# Fitting a nanobody to a bacterial CRISPR-associated protein

How does a binder grip a surface of helices and loops where charged side chains, hydrophobic groups and exposed backbone lie side by side? Covering hydrophobic groups is favorable, but any polar group buried along with them gives up water and needs a new partner. This site on a bacterial CRISPR-associated protein poses that problem to a nanobody.

Target sequence: MSTYEIKLVSDNILKISFAAPAQNDQIVKDVNNQLKQMIENGELLGGELLKVNGPASLPVAMVIAHHVGHLYQAIACFDPKLAKYVVSIAHGDKYSIGDLIS

Starting nanobody: QVQLVESGGGLVQAGGSLRLSCAASGFTLSTYNGYWYRQAPGKEREWVAAINKDSSNTRYADSVKGRFTISRDNAKNTVYLQMNSLKPEDTAVYYCNVKRFLSSGDTIEYWGQGTQVTVSA

Here is the predicted structure of the unmutated complex.
């Protein structure tokens, strides 16, 4: 039974949510395994920008960043209060940390 | 000895085409995803294109979409980049990169030495 849902939509939006109740020690193991499978099957291939939308605890966010942080030139996380994606990881010149993206 | 070697770079006028090749020796590409990156003088290396190990998915940077095509021939142990409608801003050293993701979470990756592409106005 999955403790966390991870779906890639529109080629560049990672939709995430908590699922079956669990503590973070179990949830991060589940997230780690799901992301490894998505990378192995070519679903997460890399690109210019990955948008991440959904709730995450700090441990979950770090596991996500570990897997995708070097696959994409930039990672941006949705902030519900700003209603924008905030660039949190940037490796190239196109995006800077703190940029707001719709 | 394990190597990735890029070839096919050179000088071309704007609007022209080049085809880059990235040949692997000492290992088999069929379990690796293929990538092209480029680095212009004074800029950070940027991602250009990606292809998964069985060619079922490709991705492109917005700046090259519709002009560049990544492909692979696993029987020839080679990844390609067809570059059409070249612009002066495509001038860079182009690097081949291949990645294999292990069940441990670790990545095996190799880089080529790069091949220069220069697009004159």
């Amino acid at each position: 039974m999955s403790t966390y849902e991870i779906k890639l939509v529109s080629d560049n939006i990672l939709k995430i949510s908590f699922a079956a109740p669990a503590q973070n020690d179990q949830i991060v193991k589940d997230v780690n395994n799901q992301l490894k499978q998505m990378i192995e099957n070519g679903e997460l291939l890399g690109g210019e920008l990955l948008k991440v939308n959904g709730p995450a605890s700090l441990p979950v966010a770090m596991v996500i960043a570990h897997h995708v942080g070097h696959l994409y030139q930039a990672i941006a996380c949705f902030d519900p209060k700003l209603a924008k994606y905030v660039v949190s990881i940037a490796h190239g010149d196109k995006y800077s940390i703190g940029d707001l993206i719709s | 000895q394990v190597q990735l070697v890029e070839s096919g770079g050179g000088l071309v006028q704007a609007g022209g085409s080049l085809r880059l090749s990235c040949a692997a020796s000492g290992f088999t590409l069929s379990t690796y995803n293929g990538y092209w990156y480029r680095q212009a003088p004074g800029k950070e290396r940027e991602w250009v294109a990606a292809i998964n190990k069985d060619s079922s998915n490709t991705r492109y940077a917005d700046s090259v979409k519709g002009r560049f095509t990544i492909s692979r021939d696993n029987a020839k142990n080679t990844v390609y980049l067809q570059m059409n409608s070249l612009k002066p801003e495509d001038t860079a050293v182009y690097y081949c990169n291949v990645k294999r993701f292990l069940s441990s979470g670790d990545t095996i990756e190799y880089w080529g030495q790069g091949t220069q592409v220069t697009v004159s106005a």

All structures and binding effects here come from computed models of the complex, not from measurements. Numbering runs sequentially along each chain and follows no antibody scheme. Each mutant is made from the current lead, initially the starting nanobody, and compared with it.

## 1. S103R

What does a long, positive arginine do in place of Ser103 in CDR3?

Result: Computed binding is about the same, and serine stays. Both residues hydrogen-bond to target Lys36 through their backbone, so the new side chain adds no contact.

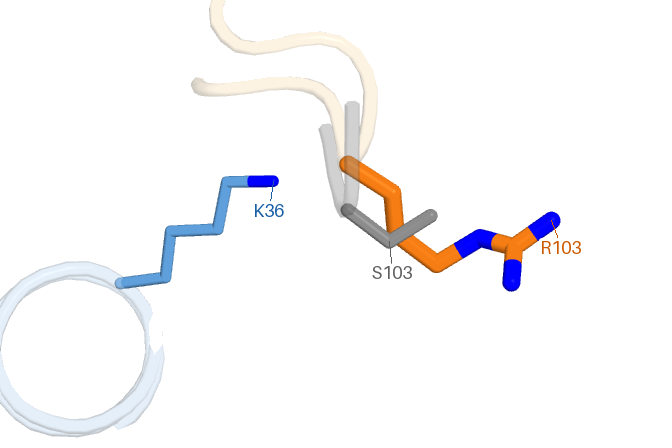
S103R beside target Lys36, with the old side chain gray, the new one orange and target residues blue. Here and below, any dashes link polar atoms that lie close in one sampled model; the discussion ignores those that don't recur across predictions.

## 2. N57D

Can aspartate stand in for the similarly shaped Asn57 in CDR2?

Result: The mutant comes out behind in the prediction and is dropped. Asn57 hydrogen-bonds to the backbone of target Gly42 and rests against target Leu45, while the mutant cannot be placed reliably. Aspartate's side chain cannot donate a hydrogen bond, which may explain the loss.

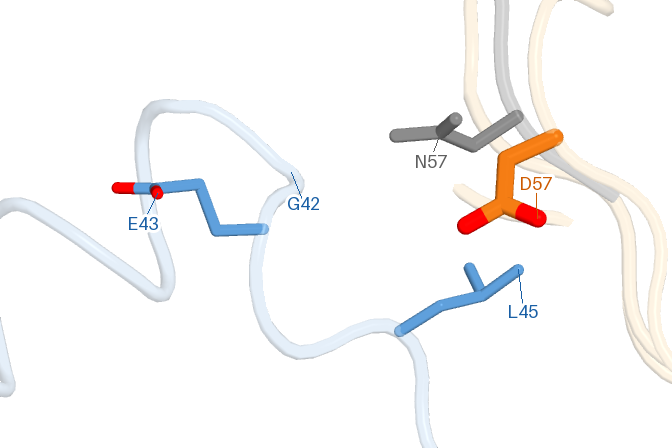
N57D with target Gly42, Glu43 and Leu45.

## 3. A50I

What happens when Ala50 in CDR2 grows into isoleucine?

Result: Computed binding goes down, so alanine remains. Isoleucine keeps alanine's contact with target Leu45 and adds Gly46, and binder Glu44 reaches target Gly92. However, binder Lys53 loses its salt bridge to target Glu40, Asn57 its hydrogen bond, and Arg59 its packing on Leu45. The extra bulk probably shifts CDR2 away from its partners.

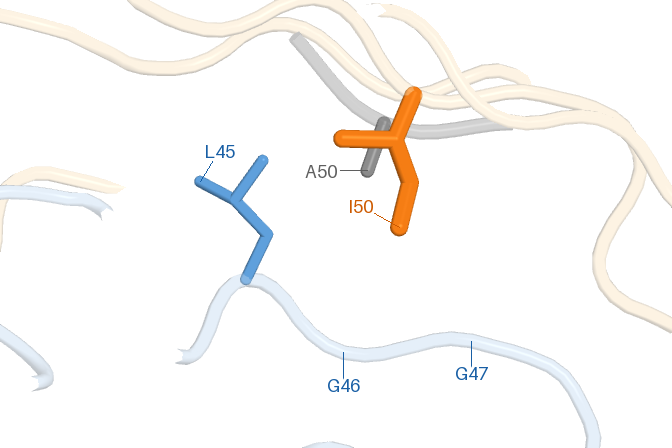
A50I with target Leu45, Gly46 and Gly47.

## 4. N52V and F101L

How does valine at 52 in CDR2 fare together with leucine at 101 in CDR3?

Result: The prediction is essentially level, and neither mutation is kept. Valine retains asparagine's contact with target Gly42 but loses Leu45. Leucine, like phenylalanine, meets target Ile39, but trades Leu71 for Lys36. New contacts from binder Glu44 to target Gly92 and binder Lys99 to target His70 may offset the losses.

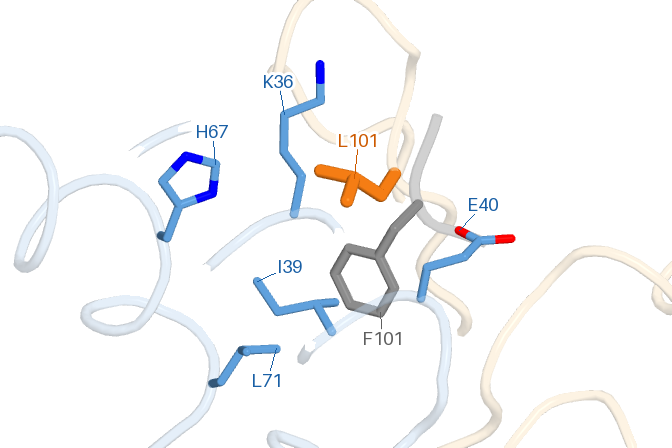
F101L with target Lys36, Ile39, Glu40, His67 and Leu71.

## 5. Y35L

What if Tyr35 in CDR1 becomes leucine?

Result: This is a predicted loss, and tyrosine stays. Tyr35 both lies against target Leu45 and hydrogen-bonds to its backbone. The mutant has no dependable modelled position, plausibly because leucine offers hydrophobic surface without tyrosine's reach or hydroxyl.

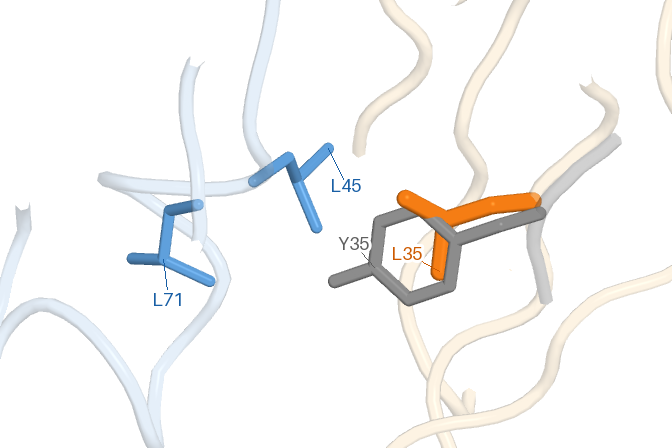
Y35L with target Leu45 and Leu71.

## 6. N52L and N57D

Does aspartate at 57 behave differently with leucine at 52, also in CDR2?

Result: Computed binding falls sharply, and the pair is discarded. Both asparagines contact target Gly42 and Leu45; without them, the binder's placement is uncertain. The drop exceeds that for N57D alone, suggesting that leucine adds a cost here, perhaps through its shape.

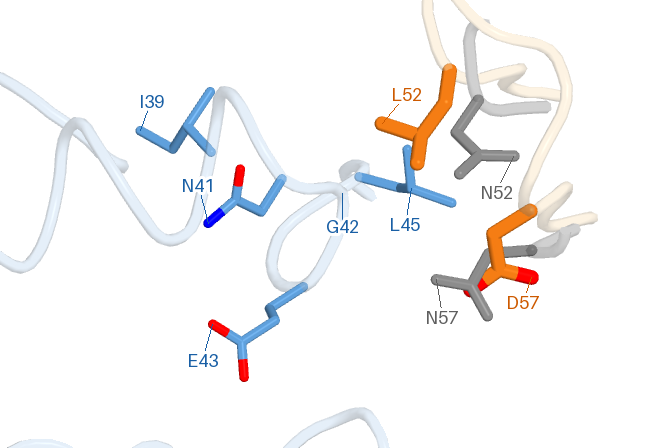
N52L and N57D with target Ile39, Asn41, Gly42, Glu43 and Leu45.

## 7. I51F and G105N

What comes of enlarging Ile51 in CDR2 to phenylalanine and Gly105 in CDR3 to asparagine?

Result: The pair is predicted to destabilize the complex and is set aside. Ile51 only grazes target Leu45, as Gly105 does target Lys36 and His66, and the mutant yields no trustworthy arrangement. Either larger residue might distort its loop, but their effects cannot be separated.

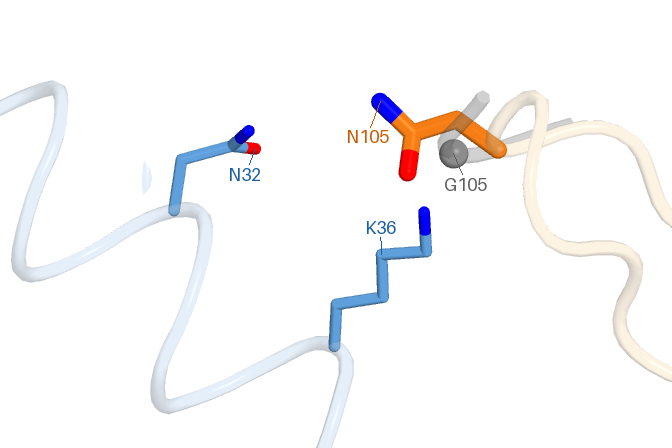
G105N with target Asn32 and Lys36.

## 8. N33L and R59L

What do leucines offer in place of Asn33 in CDR1 and Arg59 in CDR2?

Result: The mutant comes out far behind in the prediction, so the current lead stands. Both original residues press against target Leu45, and Arg59 also forms a salt bridge with target Asp11. Leucine cannot supply that charge pairing, though with two mutations and an unsettled model the cause remains open.

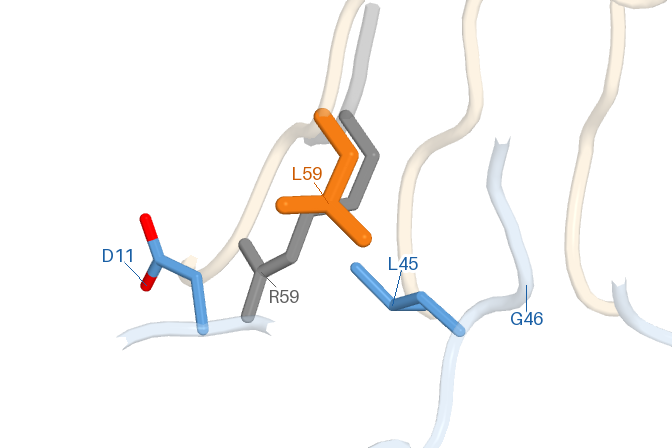
R59L with target Asp11, Leu45 and Gly46.

## 9. T58I

Does it matter if Thr58 in CDR2 becomes isoleucine, similarly branched but nonpolar?

Result: Computed binding goes up, and this mutant becomes the current lead. Either residue only brushes target Leu45. Elsewhere, binder Glu44 gains contact with target Gly92, while binder Lys53 loses its salt bridge to target Glu40 and binder Arg59 leaves Leu45. These contacts do not explain the gain.

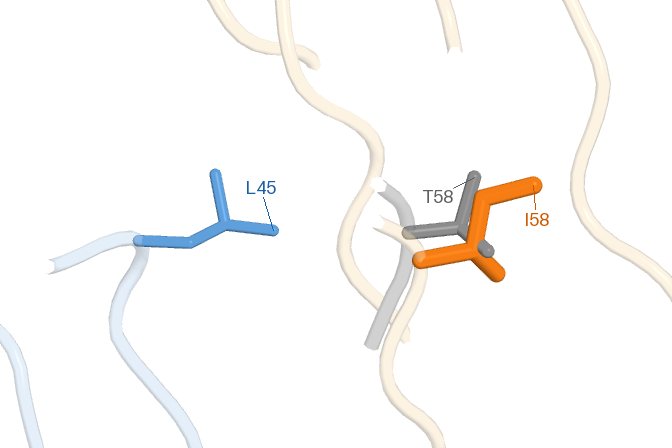
T58I with target Leu45.

## 10. S103R

With Ile58 in place, what does arginine at 103 do?

Result: Predicted binding hardly moves, and the mutation is not adopted. Arginine keeps serine's backbone hydrogen bond to target Lys36 and adds packing and a salt bridge with target Glu40. The cost of taking water from those charges may cancel their attraction.

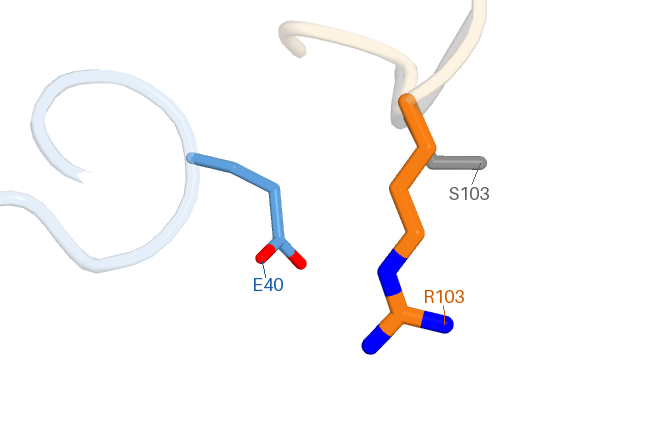
S103R with target Glu40.

## 11. Y35I and G105W

How about isoleucine at 35 in CDR1 with tryptophan at 105 in CDR3?

Result: A large predicted loss rules out the pair. Tyr35's hydrogen bond to target Leu45 is no longer possible, and a bulky ring replaces a glycine that skims target Lys36. No reliable complex emerges. The loss agrees with Y35L, but tryptophan may contribute too.

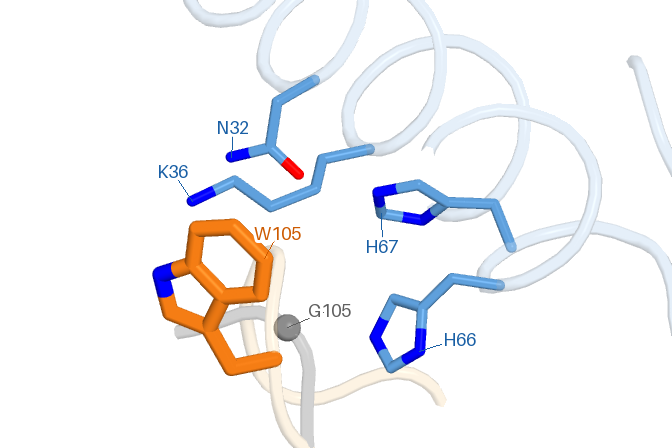
G105W, laid onto the earlier design's pose, with target Asn32, Lys36, His66 and His67.

## 12. K99R and L102F

What follows when CDR3 takes arginine for Lys99 and phenylalanine for Leu102?

Result: The mutant comes out ahead in the prediction, and both mutations join the current lead. Neither old residue touches the target consistently, whereas Arg99 lightly meets target His70 and Leu71, and Phe102 grazes target Glu40. Binder Lys53 regains its salt bridge to Glu40 and hydrogen-bonds to that residue's backbone, while binder Ser103 loses its bond to target Lys36. The benefit may be indirect, and neither mutation can claim it alone.

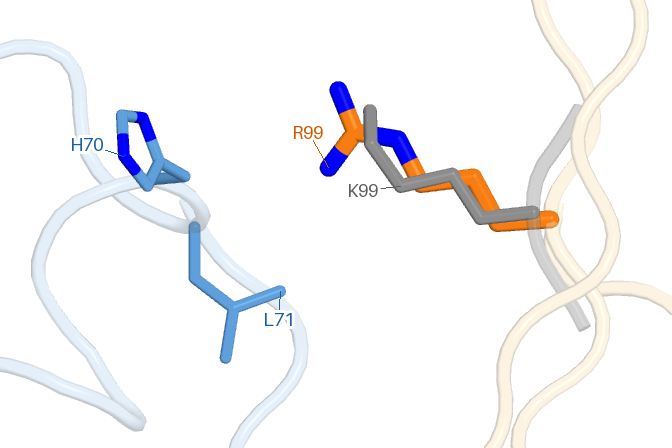
K99R with target His70 and Leu71.

## 13. F101I

Can isoleucine, also hydrophobic, replace Phe101 in CDR3?

Result: Computed binding drops steeply, so phenylalanine stays. Its ring spans Ile39 and Leu71 on the target's helices, and the mutant finds no convincing fit. Since leucine is tolerated here alongside N52V in an earlier background, the trouble may be isoleucine's branching near the backbone more than the missing ring.

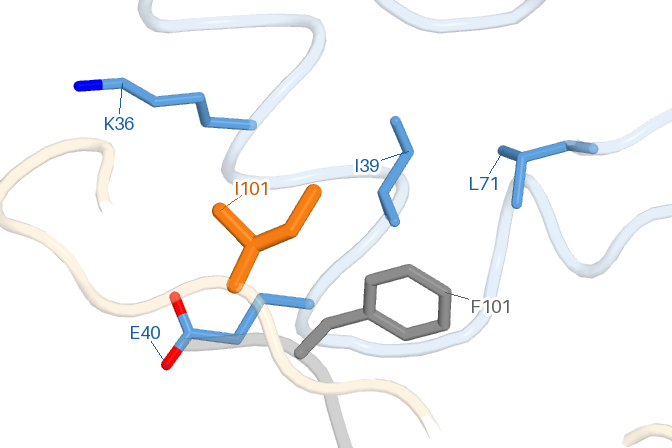
F101I with target Lys36, Ile39, Glu40 and Leu71.

## 14. S103R

How does arginine at 103 fare in a loop carrying Arg99 and Phe102?

Result: It is predicted to stabilize the complex and enters the current lead. Ser103 here only skims target Lys36 and Glu40. Arginine hydrogen-bonds to target Gln37 and lies against Glu40, while binder Ser104 gains a backbone hydrogen bond to Lys36. The neighboring mutations probably change how the loop presents this side chain.

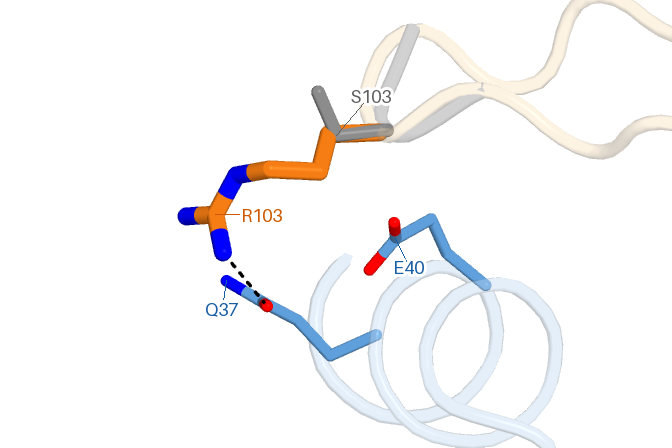
S103R with target Gln37 and Glu40.

## 15. I51W

What does tryptophan do in place of Ile51 in CDR2?

Result: Computed binding goes down, and isoleucine is retained. Both residues make only glancing contact with target Leu45, so the contacts give no explanation. This position usually faces into a nanobody's fold, where a large ring could strain CDR2, an idea also consistent with the mutant containing I51F.

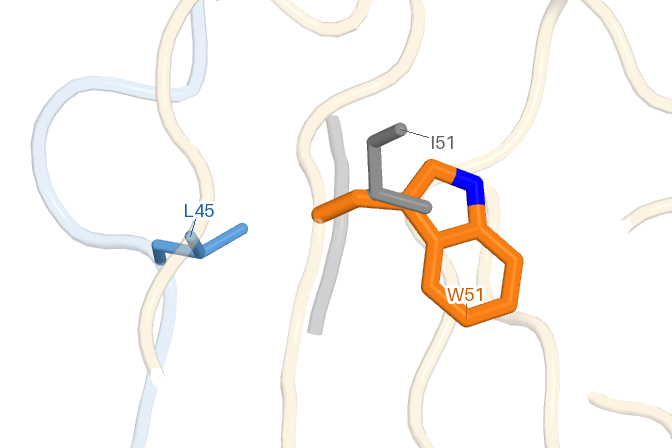
I51W with target Leu45.

## 16. K53R and F102N

What if Lys53 in CDR2 becomes arginine while Phe102 in CDR3 becomes asparagine?

Result: The predicted loss is large, and neither mutation is kept. Arg53 hydrogen-bonds to the backbone of target Glu40 but lacks lysine's salt bridge, and Asn102 loses phenylalanine's light touch on Glu40. Binder Arg103 also stops packing there, and Ser104 loses its bond to target Lys36. Either mutation, or both, may loosen the hold on this helix.

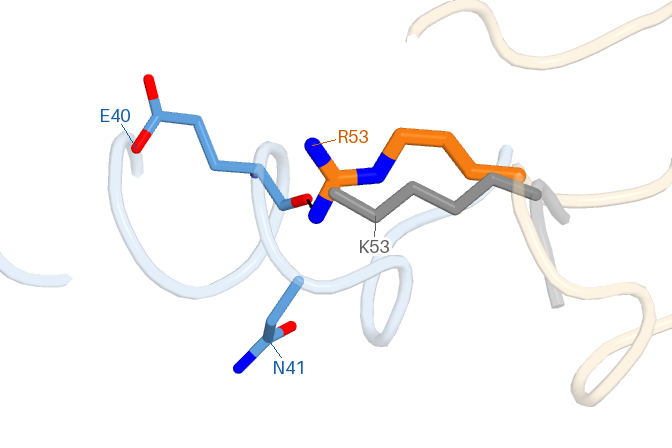
K53R with target Glu40 and Asn41.

## What does this target want from a binder?

The best design overall is mutant 14, carrying T58I, K99R, L102F and S103R. It comes out far ahead of the start in the prediction, and its interface is modelled with confidence.

Final sequence: QVQLVESGGGLVQAGGSLRLSCAASGFTLSTYNGYWYRQAPGKEREWVAAINKDSSNIRYADSVKGRFTISRDNAKNTVYLQMNSLKPEDTAVYYCNVRRFFRSGDTIEYWGQGTQVTVSA

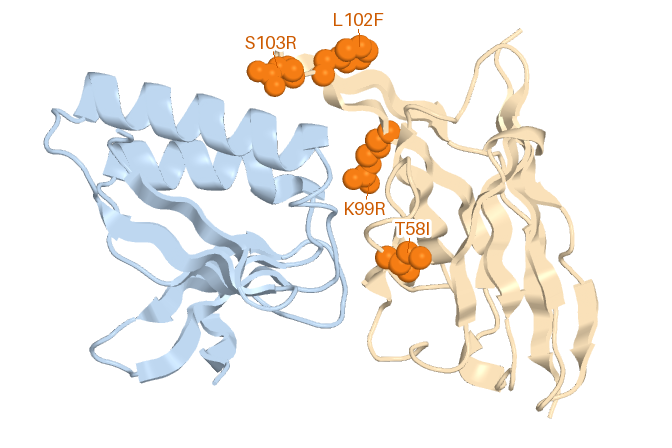
The whole final complex, with the target pale blue, the binder pale orange and side chains that differ from the start as orange spheres.

The predictions favor surrounding target Leu45 while satisfying the nearby backbone. Binder Asn33, Tyr35, a small Ala50 and Asn57 supply the packing, with tyrosine's hydroxyl and the Asn57 amide suited to backbone hydrogen bonds. Binder Arg59 rests against target Asp11. The framework residues Glu44, Trp47, Ala61 and Asp62 cover the target loops around Glu48 and Asp93, although no mutant tests them.

On the target's helices, the models favor a hydrophobic Phe101 across Ile39 and Leu71, and a positive Lys53 paired with Glu40. Binder Arg103 reaches target Gln37 while the Ser104 backbone meets target Lys36, but this arginine brings a predicted gain only once Arg99 and Phe102 are present. Ile58 is favored too, despite little direct contact.

The predictions argue against extra bulk at binder positions 50 and 51, aliphatic replacements for Tyr35, a negative charge at 57 and isoleucine at 101. Enlarging Gly105 or replacing Asn33, Lys53, Arg59 or Phe102 also looks risky, though that evidence comes only from paired mutations.